# Reshaping a nanobody against a UspA domain protein

Our target was a UspA domain-containing protein from *Owenia fusiformis*: MATQSNGRIVVIPVDSSDHAARAFNWYIDNIHSSQHRIHIIHVGEPIMPSTGSSLKSFNTEIWEAMLQEESRKAEELISRYTEKIKVLNIEAETYHEFSNNAGHAIVKYSEKHDASMIVMGSRGLGAIRRTFLGSVSDYVLHHANLPVLVIPKKNNAKAT

We began with this nanobody: QVQLQESGGGLVQPGGSLTLSCAASGYDFSTAVHGWFRQAPGKENEGVAAIYSDAGSTTYADSVKGRFTISRDNAKDTVYLRMNSLKPEDTAIYYCASGVILPGGTRVKTYWGQGTQVTVSS

Predicted starting complex, target first:
């Protein structure tokens, strides 16, 4: 029986938010087994010279500095997850992409690698609809053709 | 290994149009960020336009807004700059650039083409 490399791929998108950390930790604590391989993916938003401004103050040195800073942030972010994965002796891969549509990037990656599931956090509730997901998780739920696990933020329930 | 090759530059009269192309190879085009920069004689280089992903966030220098359009074709690994209503002050060497995520990691490295000359004069 070929059991090699037959680990089930779990795609876990991450960013610097508590939502991503919560989803990762929940998956580790409740689902992960020796049958799983983790793919940590980070979708970086493209660096713009400044919020809402034109490129007229933007040159090659500024462009390179901004991309190097994104690289530094991505390395720092990914290393926090890979350090935990290493301590837990879990098989994992990492992936980094620039895109302004993170949901599309996540779905495309997951399908390309024949992932078994996507595990991600949700965003907080919108003012109008209590069940609103963040834009990324909403996109993934509507477009993915594989299981998606969304870990919600814990509500502040009145407790006494 | 990473290569960016610009083409489509030339001499054009004021009010004319050109389309620049930048053929890319040696990296995963769809995951990179791309831009056009230019340098006129005696001036600092400046960003002209940038494009991110195939869903297409774009930004433009104020001096070219409404006249220039950046686009990409992921099937051809090519970035374009369509330049309309050209002015003498658009005369410059135009450079294609990319920010590329290195394989197996999160490091980003920038790459530049050799440039293509655009000259706008009567």
């Amino acid at each position: 029986m070929a059991t090699q490399s037959n680990g089930r791929i779990v795609v876990i998108p991450v960013d610097s938010s508590d939502h991503a950390a919560r989803a990762f930790n929940w998956y580790i604590d409740n689902i992960h087994s020796s049958q799983h391989r983790i793919h940590i993916i980070h979708v970086g938003e493209p660096i713009m010279p400044s919020t809402g401004s034109s490129l007229k103050s933007f040159n090659t040195e500024i462009w390179e500095a901004m991309l190097q800073e994104e690289s530094r942030k991505a390395e720092e972010l990914i290393s926090r997850y890979t350090e935990k994965i290493k301590v837990l002796n879990i098989e994992a891969e990492t992936y980094h992409e620039f895109s302004n549509n993170a949901g599309h990037a996540i779905v495309k990656y997951s399908e390309k690698h024949d992932a078994s599931m996507i595990v991600m956090g949700s965003r907080g509730l919108g003012a109008i609809r209590r069940t609103f997901l963040g834009s990324v998780s909403d996109y993934v739920l509507h477009h993915a053709n594989l299981p998606v696990l969304v870990i919600p933020k814990k509500n502040n329930a009145k407790a006494t | 290994q990473v290569q960016l090759q610009e083409s489509g530059g030339g001499l054009v009269q004021p009010g004319g149009s050109l389309t620049l192309s930048c053929a890319a190879s040696g990296y995963d085009f769809s995951t990179a960020v791309h831009g056009w920069f230019r340098q006129a004689p005696g001036k600092e280089n400046e960003g002209v336009a940038a494009i991110y992903s195939d869903a297409g966030s774009t930004t433009y220098a104020d001096s070219v807004k409404g006249r220039f359009t950046i686009s990409r074709d992921n099937a051809k690994d090519t970035v374009y700059l369509r330049m309309n209503s050209l002015k003498p002050e658009d005369t410059a060497i135009y450079y294609c650039a990319s920010g590329v995520i290195l394989p197996g990691g999160t490091r980003v490295k920038t790459y530049w083409g050799q440039g293509t000359q655009v000259t706008v004069s009567s």

Let's get our bearings, numbering each chain sequentially rather than by an antibody scheme. The nanobody's framework met target F58, N59, T60 and W63. CDR3 lay between a helical face, carrying target E64, L67, S71 and E75, and a strand carrying H96, E97 and F98. CDR2 reached the target's loops at P46 and N100. All structures and outcomes here are computed predictions, with no measured affinities behind them.

## Trial 1: S30→R and T110→R

Binder S30 had no lasting contact, while T110 rested against target W63 and L67 and hydrogen-bonded to E64. With arginine at both, the predicted effect was strongly negative, so the starting design remained our baseline. No reliable pose emerged; perhaps arginine was too long for threonine's place.

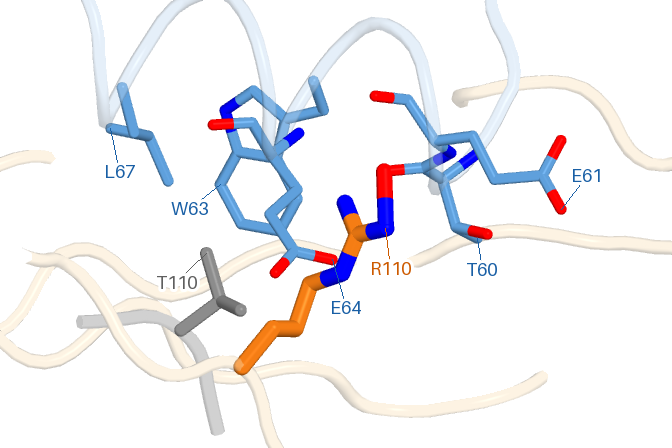
T110→R near target W63, E64 and L67, with the old side chain gray, the new orange and target residues blue. The close-ups each come from a single predicted structure, whose polar contacts are dashed; the text counts only contacts that most of the models share.

## Trial 2: G99→W and I101→E

In CDR3, G99 grazed target W63, L67 and F98, and I101 lay along target H96 to F98. These substitutions were predicted to weaken binding. The pose shifted, with tryptophan against target W63 and L67 and glutamate hydrogen-bonding to S71 and H96. Binder F37 lost target W63, suggesting that the added bulk displaced existing packing.

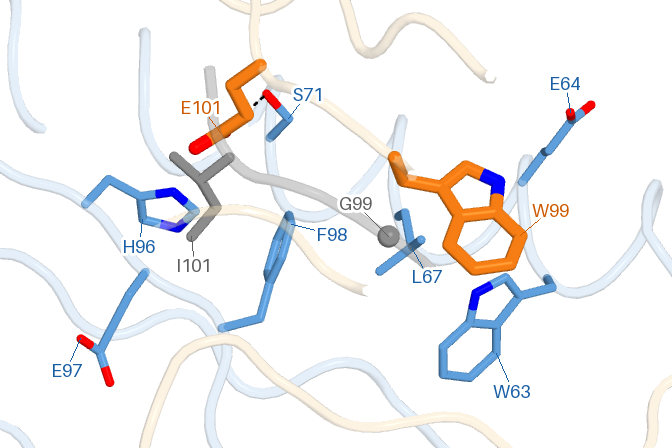
G99→W and I101→E among target W63, L67, S71 and H96.

## Trial 3: S30→Y and R107→I

Binder S30 was unengaged, whereas R107 formed a salt bridge with target E75. This variant was expected to be a much weaker binder. It could not be placed confidently. Isoleucine cannot make a salt bridge, though the tyrosine might equally have been responsible.

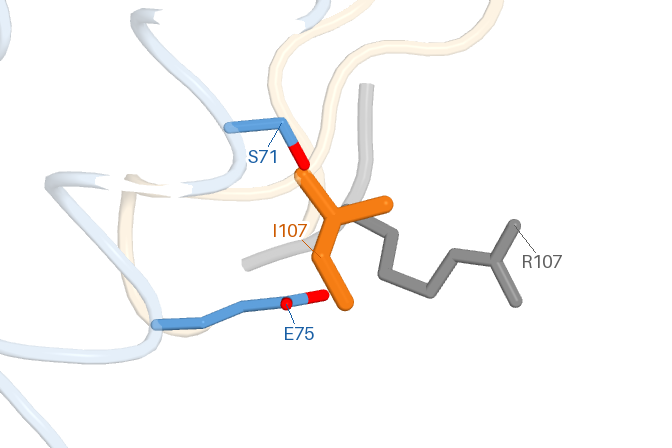
R107→I, overlaid on the earlier pose, beside target S71 and E75.

## Trial 4: S57→N and V108→L

CDR2's S57 touched target N100; CDR3's V108 sat against target L67, S71 and F98. The predicted effect was negative. Asparagine found no steady partner, and leucine, in a shifted pose, reached target P46 but lost a backbone hydrogen bond to S71. Either loss may have mattered.

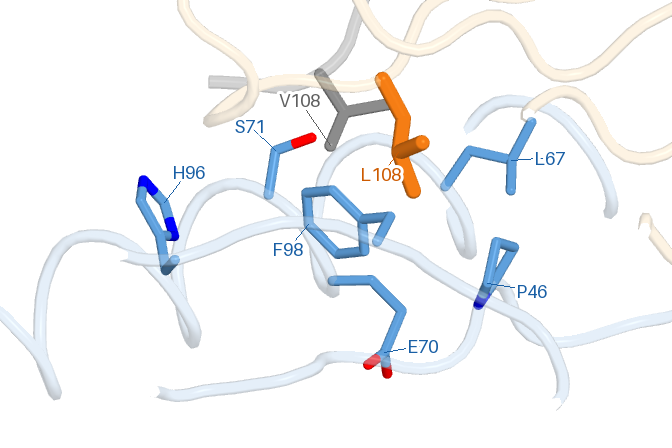
V108→L among target P46, L67, S71 and F98.

## Trial 5: T31→E and V108→M

Binder V108, against target L67 and F98, changed again, alongside CDR1's T31, which brushed target Y95 and F98. Binding was predicted to weaken sharply. Without a dependable pose we can only speculate, but glutamate may have been repelled by target E97.

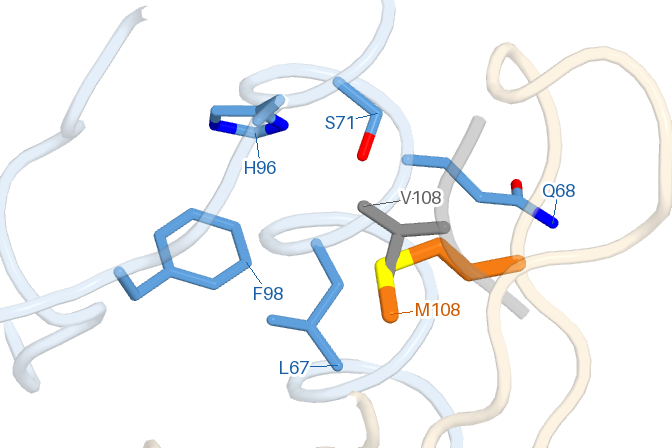
V108→M near target L67, S71 and F98.

## Trial 6: R107→K and V108→H

Now take two CDR3 neighbours: R107, paired with target E75, and V108, between target L67 and F98. The predicted effect was positive, and this became the baseline. As the pose moved, histidine kept both packing partners, added target Q68 and hydrogen-bonded to E64, while lysine made no salt bridge. A ring that both packs and hydrogen-bonds may suit this partly polar patch, although neither substitution was tested alone.

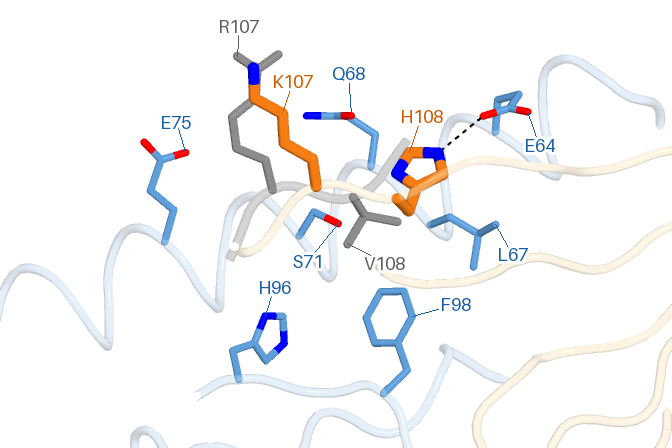
R107→K and V108→H with target E64, L67, E75 and F98.

## Trial 7: G56→S and T59→P

In CDR2, G56 had no regular partner and T59 leaned on target L55. The result was expected to be a weaker binder. The nanobody shifted, leaving serine skimming target S99 and N101, and proline skimming M48. New contacts elsewhere apparently did not compensate for losing target L55 and the bond from binder T106 to target S71.

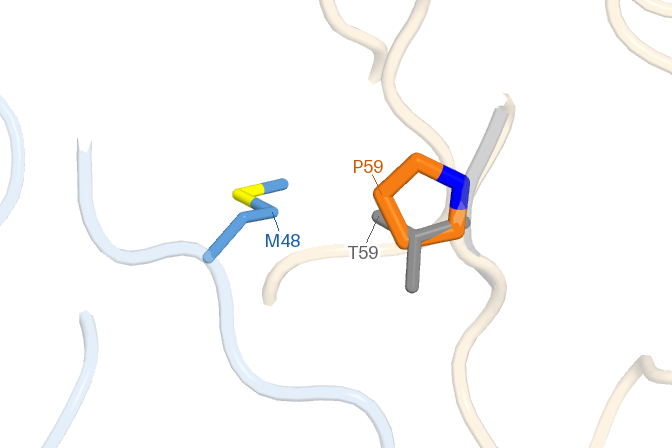
T59→P near target M48, with the old binder overlaid on the new pose.

## Trial 8: G99→N and T106→L

Binder G99 hardly reached target W63 and L67; T106 contacted target S71, A74, E75 and H96. This pair was predicted to strengthen binding and was carried forward. Asparagine settled against target L67 and F98, and leucine against E75. The pose also changed, bringing binder D28 into a salt bridge with target K112 and binder S30 into a hydrogen bond with target K108. Modest filling at binder position 99 and the newly engaged CDR1 may both have helped.

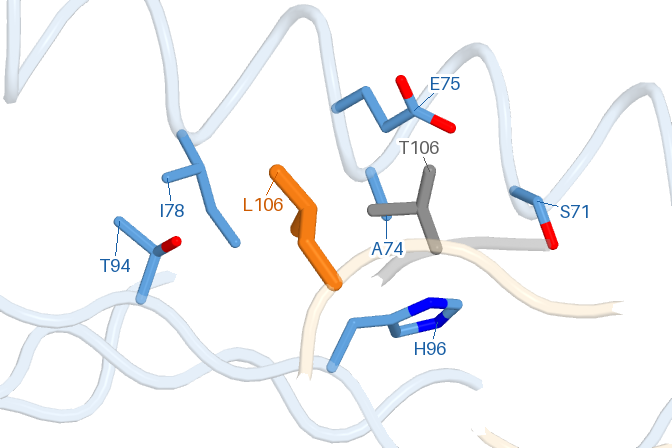
T106→L beside target S71, E75 and H96.

## Trial 9: D54→T and A97→I

CDR2's D54 hydrogen-bonded to target S99 and touched N101 and H104; CDR3's A97 met target W63. The predicted effect was large and negative. Isoleucine retained its contact, but threonine switched its bond to target E97, and binder S30 lost target K108. Aspartate may have helped position both CDR1 and CDR2.

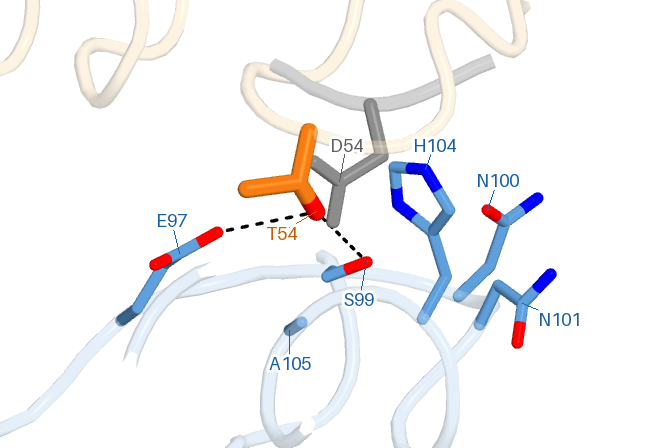
D54→T among target E97, S99, N101 and H104.

## Trial 10: V33→Y and S53→A

CDR1's V33 lightly touched target W63 and F98, while CDR2's S53 hydrogen-bonded to target E97 and the F98 backbone. Binding was predicted to weaken. Tyrosine packed against target W63, L67 and F98, but alanine, lacking a hydroxyl, lost both bonds. That loss plausibly outweighed the extra packing.

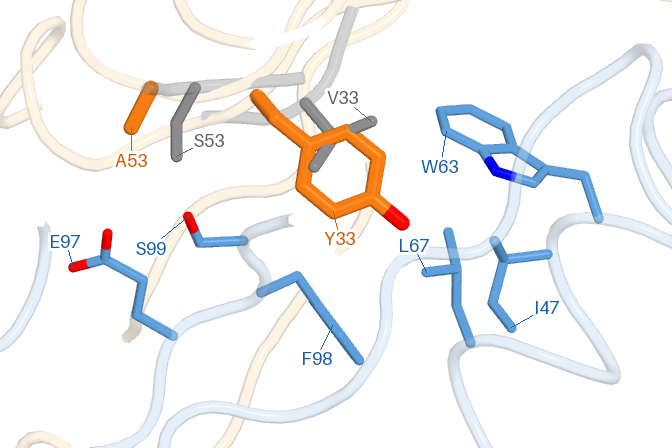
V33→Y and S53→A with target W63, L67, E97 and F98.

## Trial 11: S53→L and N99→Y

Recall that binder S53 bonded to the target strand, and N99 lay against target L67 and F98. Replacing both gave what was expected to be a far weaker binder. No trustworthy pose was found; either larger side chain could have crowded target F98.

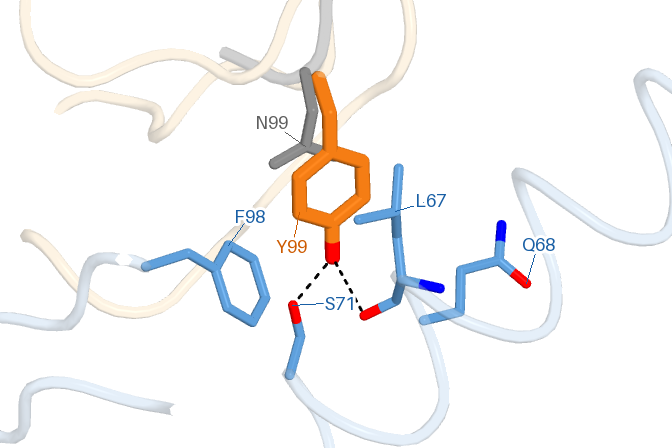
N99→Y near target L67, Q68 and F98.

## Trial 12: S53→W and T110→I

Here two binder hydroxyls were replaced: S53, facing target E97 and F98, and T110, against target W63 and E64. The predicted effect was severely negative. The pose was uncertain, but the result fitted a preference for small polar residues at these positions.

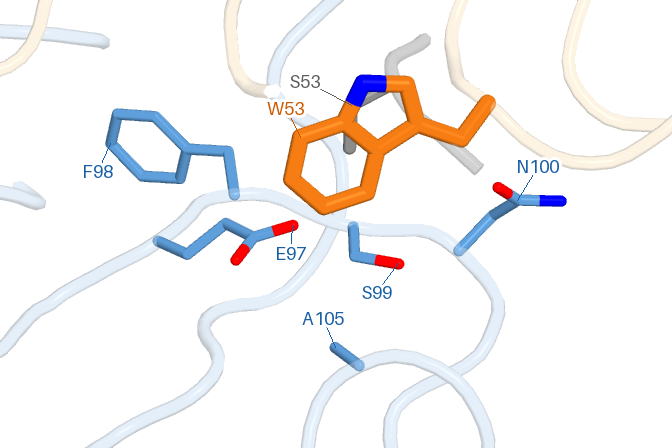
S53→W, overlaid on the earlier pose, beside target E97, F98 and S99.

## Trial 13: Y52→F and D54→I

Binder Y52 rested on target P46, and D54 engaged target S99, N101 and H104. These substitutions were predicted to weaken binding greatly. In a rearranged interface, phenylalanine added target F98, isoleucine moved to target Y95 and K108, and binder S30 again lost its hydrogen bond. Removing polar groups may have pulled CDR2 out of register.

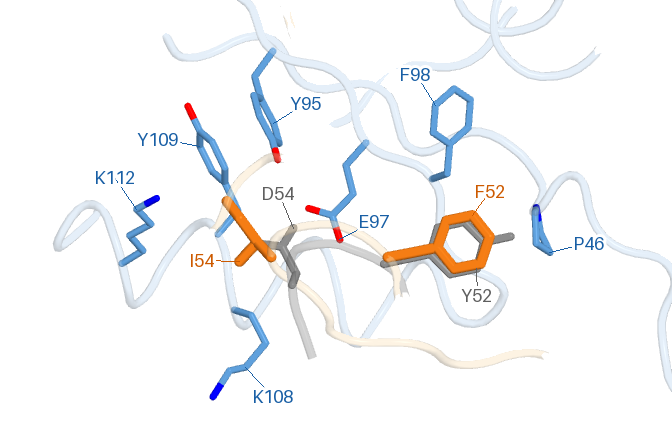
Y52→F and D54→I near target P46, Y95, F98 and K108, with the old binder overlaid on the new pose.

## Trial 14: D28→A and D54→G

Consider two binder aspartates: D28, paired with target K112, and D54, bonded to target S99. The variant was expected to be a substantially weaker binder. Neither replacement held a contact, and binder S30 lost target K108. The acidic groups probably helped secure this edge of the interface.

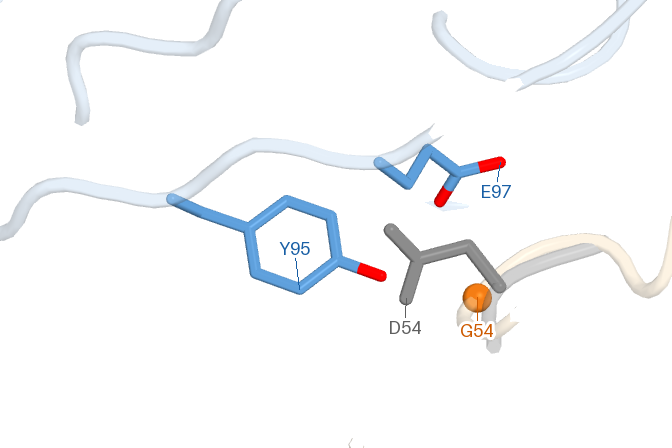
D54→G near target Y95 and E97, with the old binder overlaid on the new pose.

## Trial 15: V33→L and A55→P

Binder V33 only grazed target W63 and F98, and CDR2's A55 had no stable contact. The predicted effect was positive, and both substitutions joined the baseline. Leucine reached target L67, proline met target H104, and binder Y52 gained a hydrogen bond to the target P46 backbone. Leucine's reach and proline's rigidity may each have improved the fit.

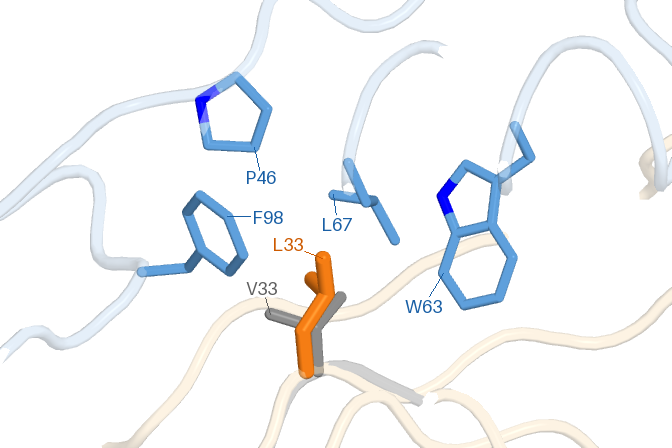
V33→L among target W63, L67 and F98.

## Trial 16: L33→R and K107→R

Binder L33 touched target L67, and K107 had by now formed a salt bridge with target E75. Two arginines were predicted to weaken binding markedly. Binder R33 gained a salt bridge to target E70, but the pose shifted, R107 disengaged, and binder N45 and Y52 lost bonds to the target backbone. The new charge pair seemingly came at the expense of the wider fit.

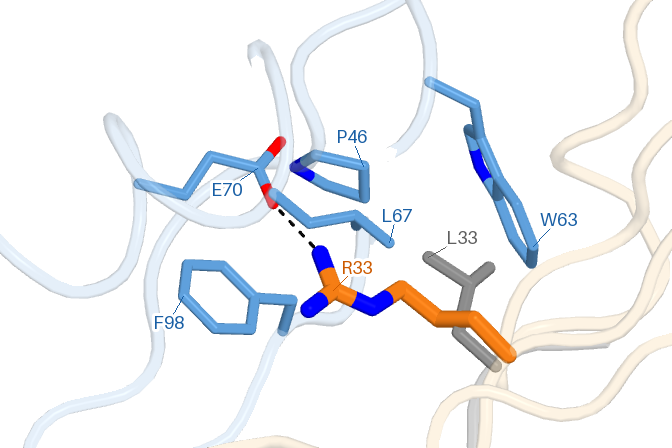
L33→R beside target L67, E70 and F98.

## What this target wants

The best design came from trial 15 and was expected to be a far stronger binder than the start. It carried V33→L, A55→P, G99→N, T106→L, R107→K and V108→H.

Here is its sequence: QVQLQESGGGLVQPGGSLTLSCAASGYDFSTALHGWFRQAPGKENEGVAAIYSDPGSTTYADSVKGRFTISRDNAKDTVYLRMNSLKPEDTAIYYCASNVILPGGLKHKTYWGQGTQVTVSS

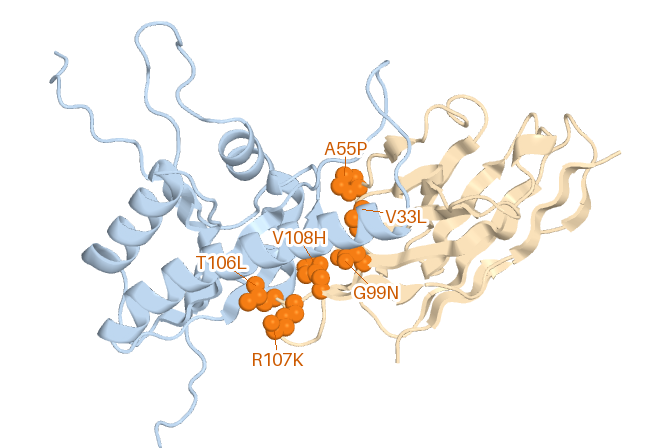
The final complex, with the target pale blue, the binder pale orange and substituted side chains as orange spheres.

So what should we take away? Substitutions came in pairs, so individual preferences remain inferences. Around target T60 and W63, the modelled interface rested on the binder's aromatic F37 and W112 and polar N45 and T110. Near target L67 and F98, the predictions favored medium-sized side chains: binder L33, N99 and H108, the last ending up hydrogen-bonded to target H96. Binder L106 and K107 supplied packing and positive charge at target E75.

The predictions also favored keeping a polar network, with binder S53 against target E97, and binder D28 and S30 against target K112 and K108. In CDR2 they favored aromatic Y52, rigid P55 and acidic D54, although the final contacts did not explain D54's role.

They disfavored designs with large aromatics at binder positions 33 or 99, arginine at 33 or 110, or any tested replacement of S30, S53 or D54. A new contact often failed to help when established ones were lost along the way.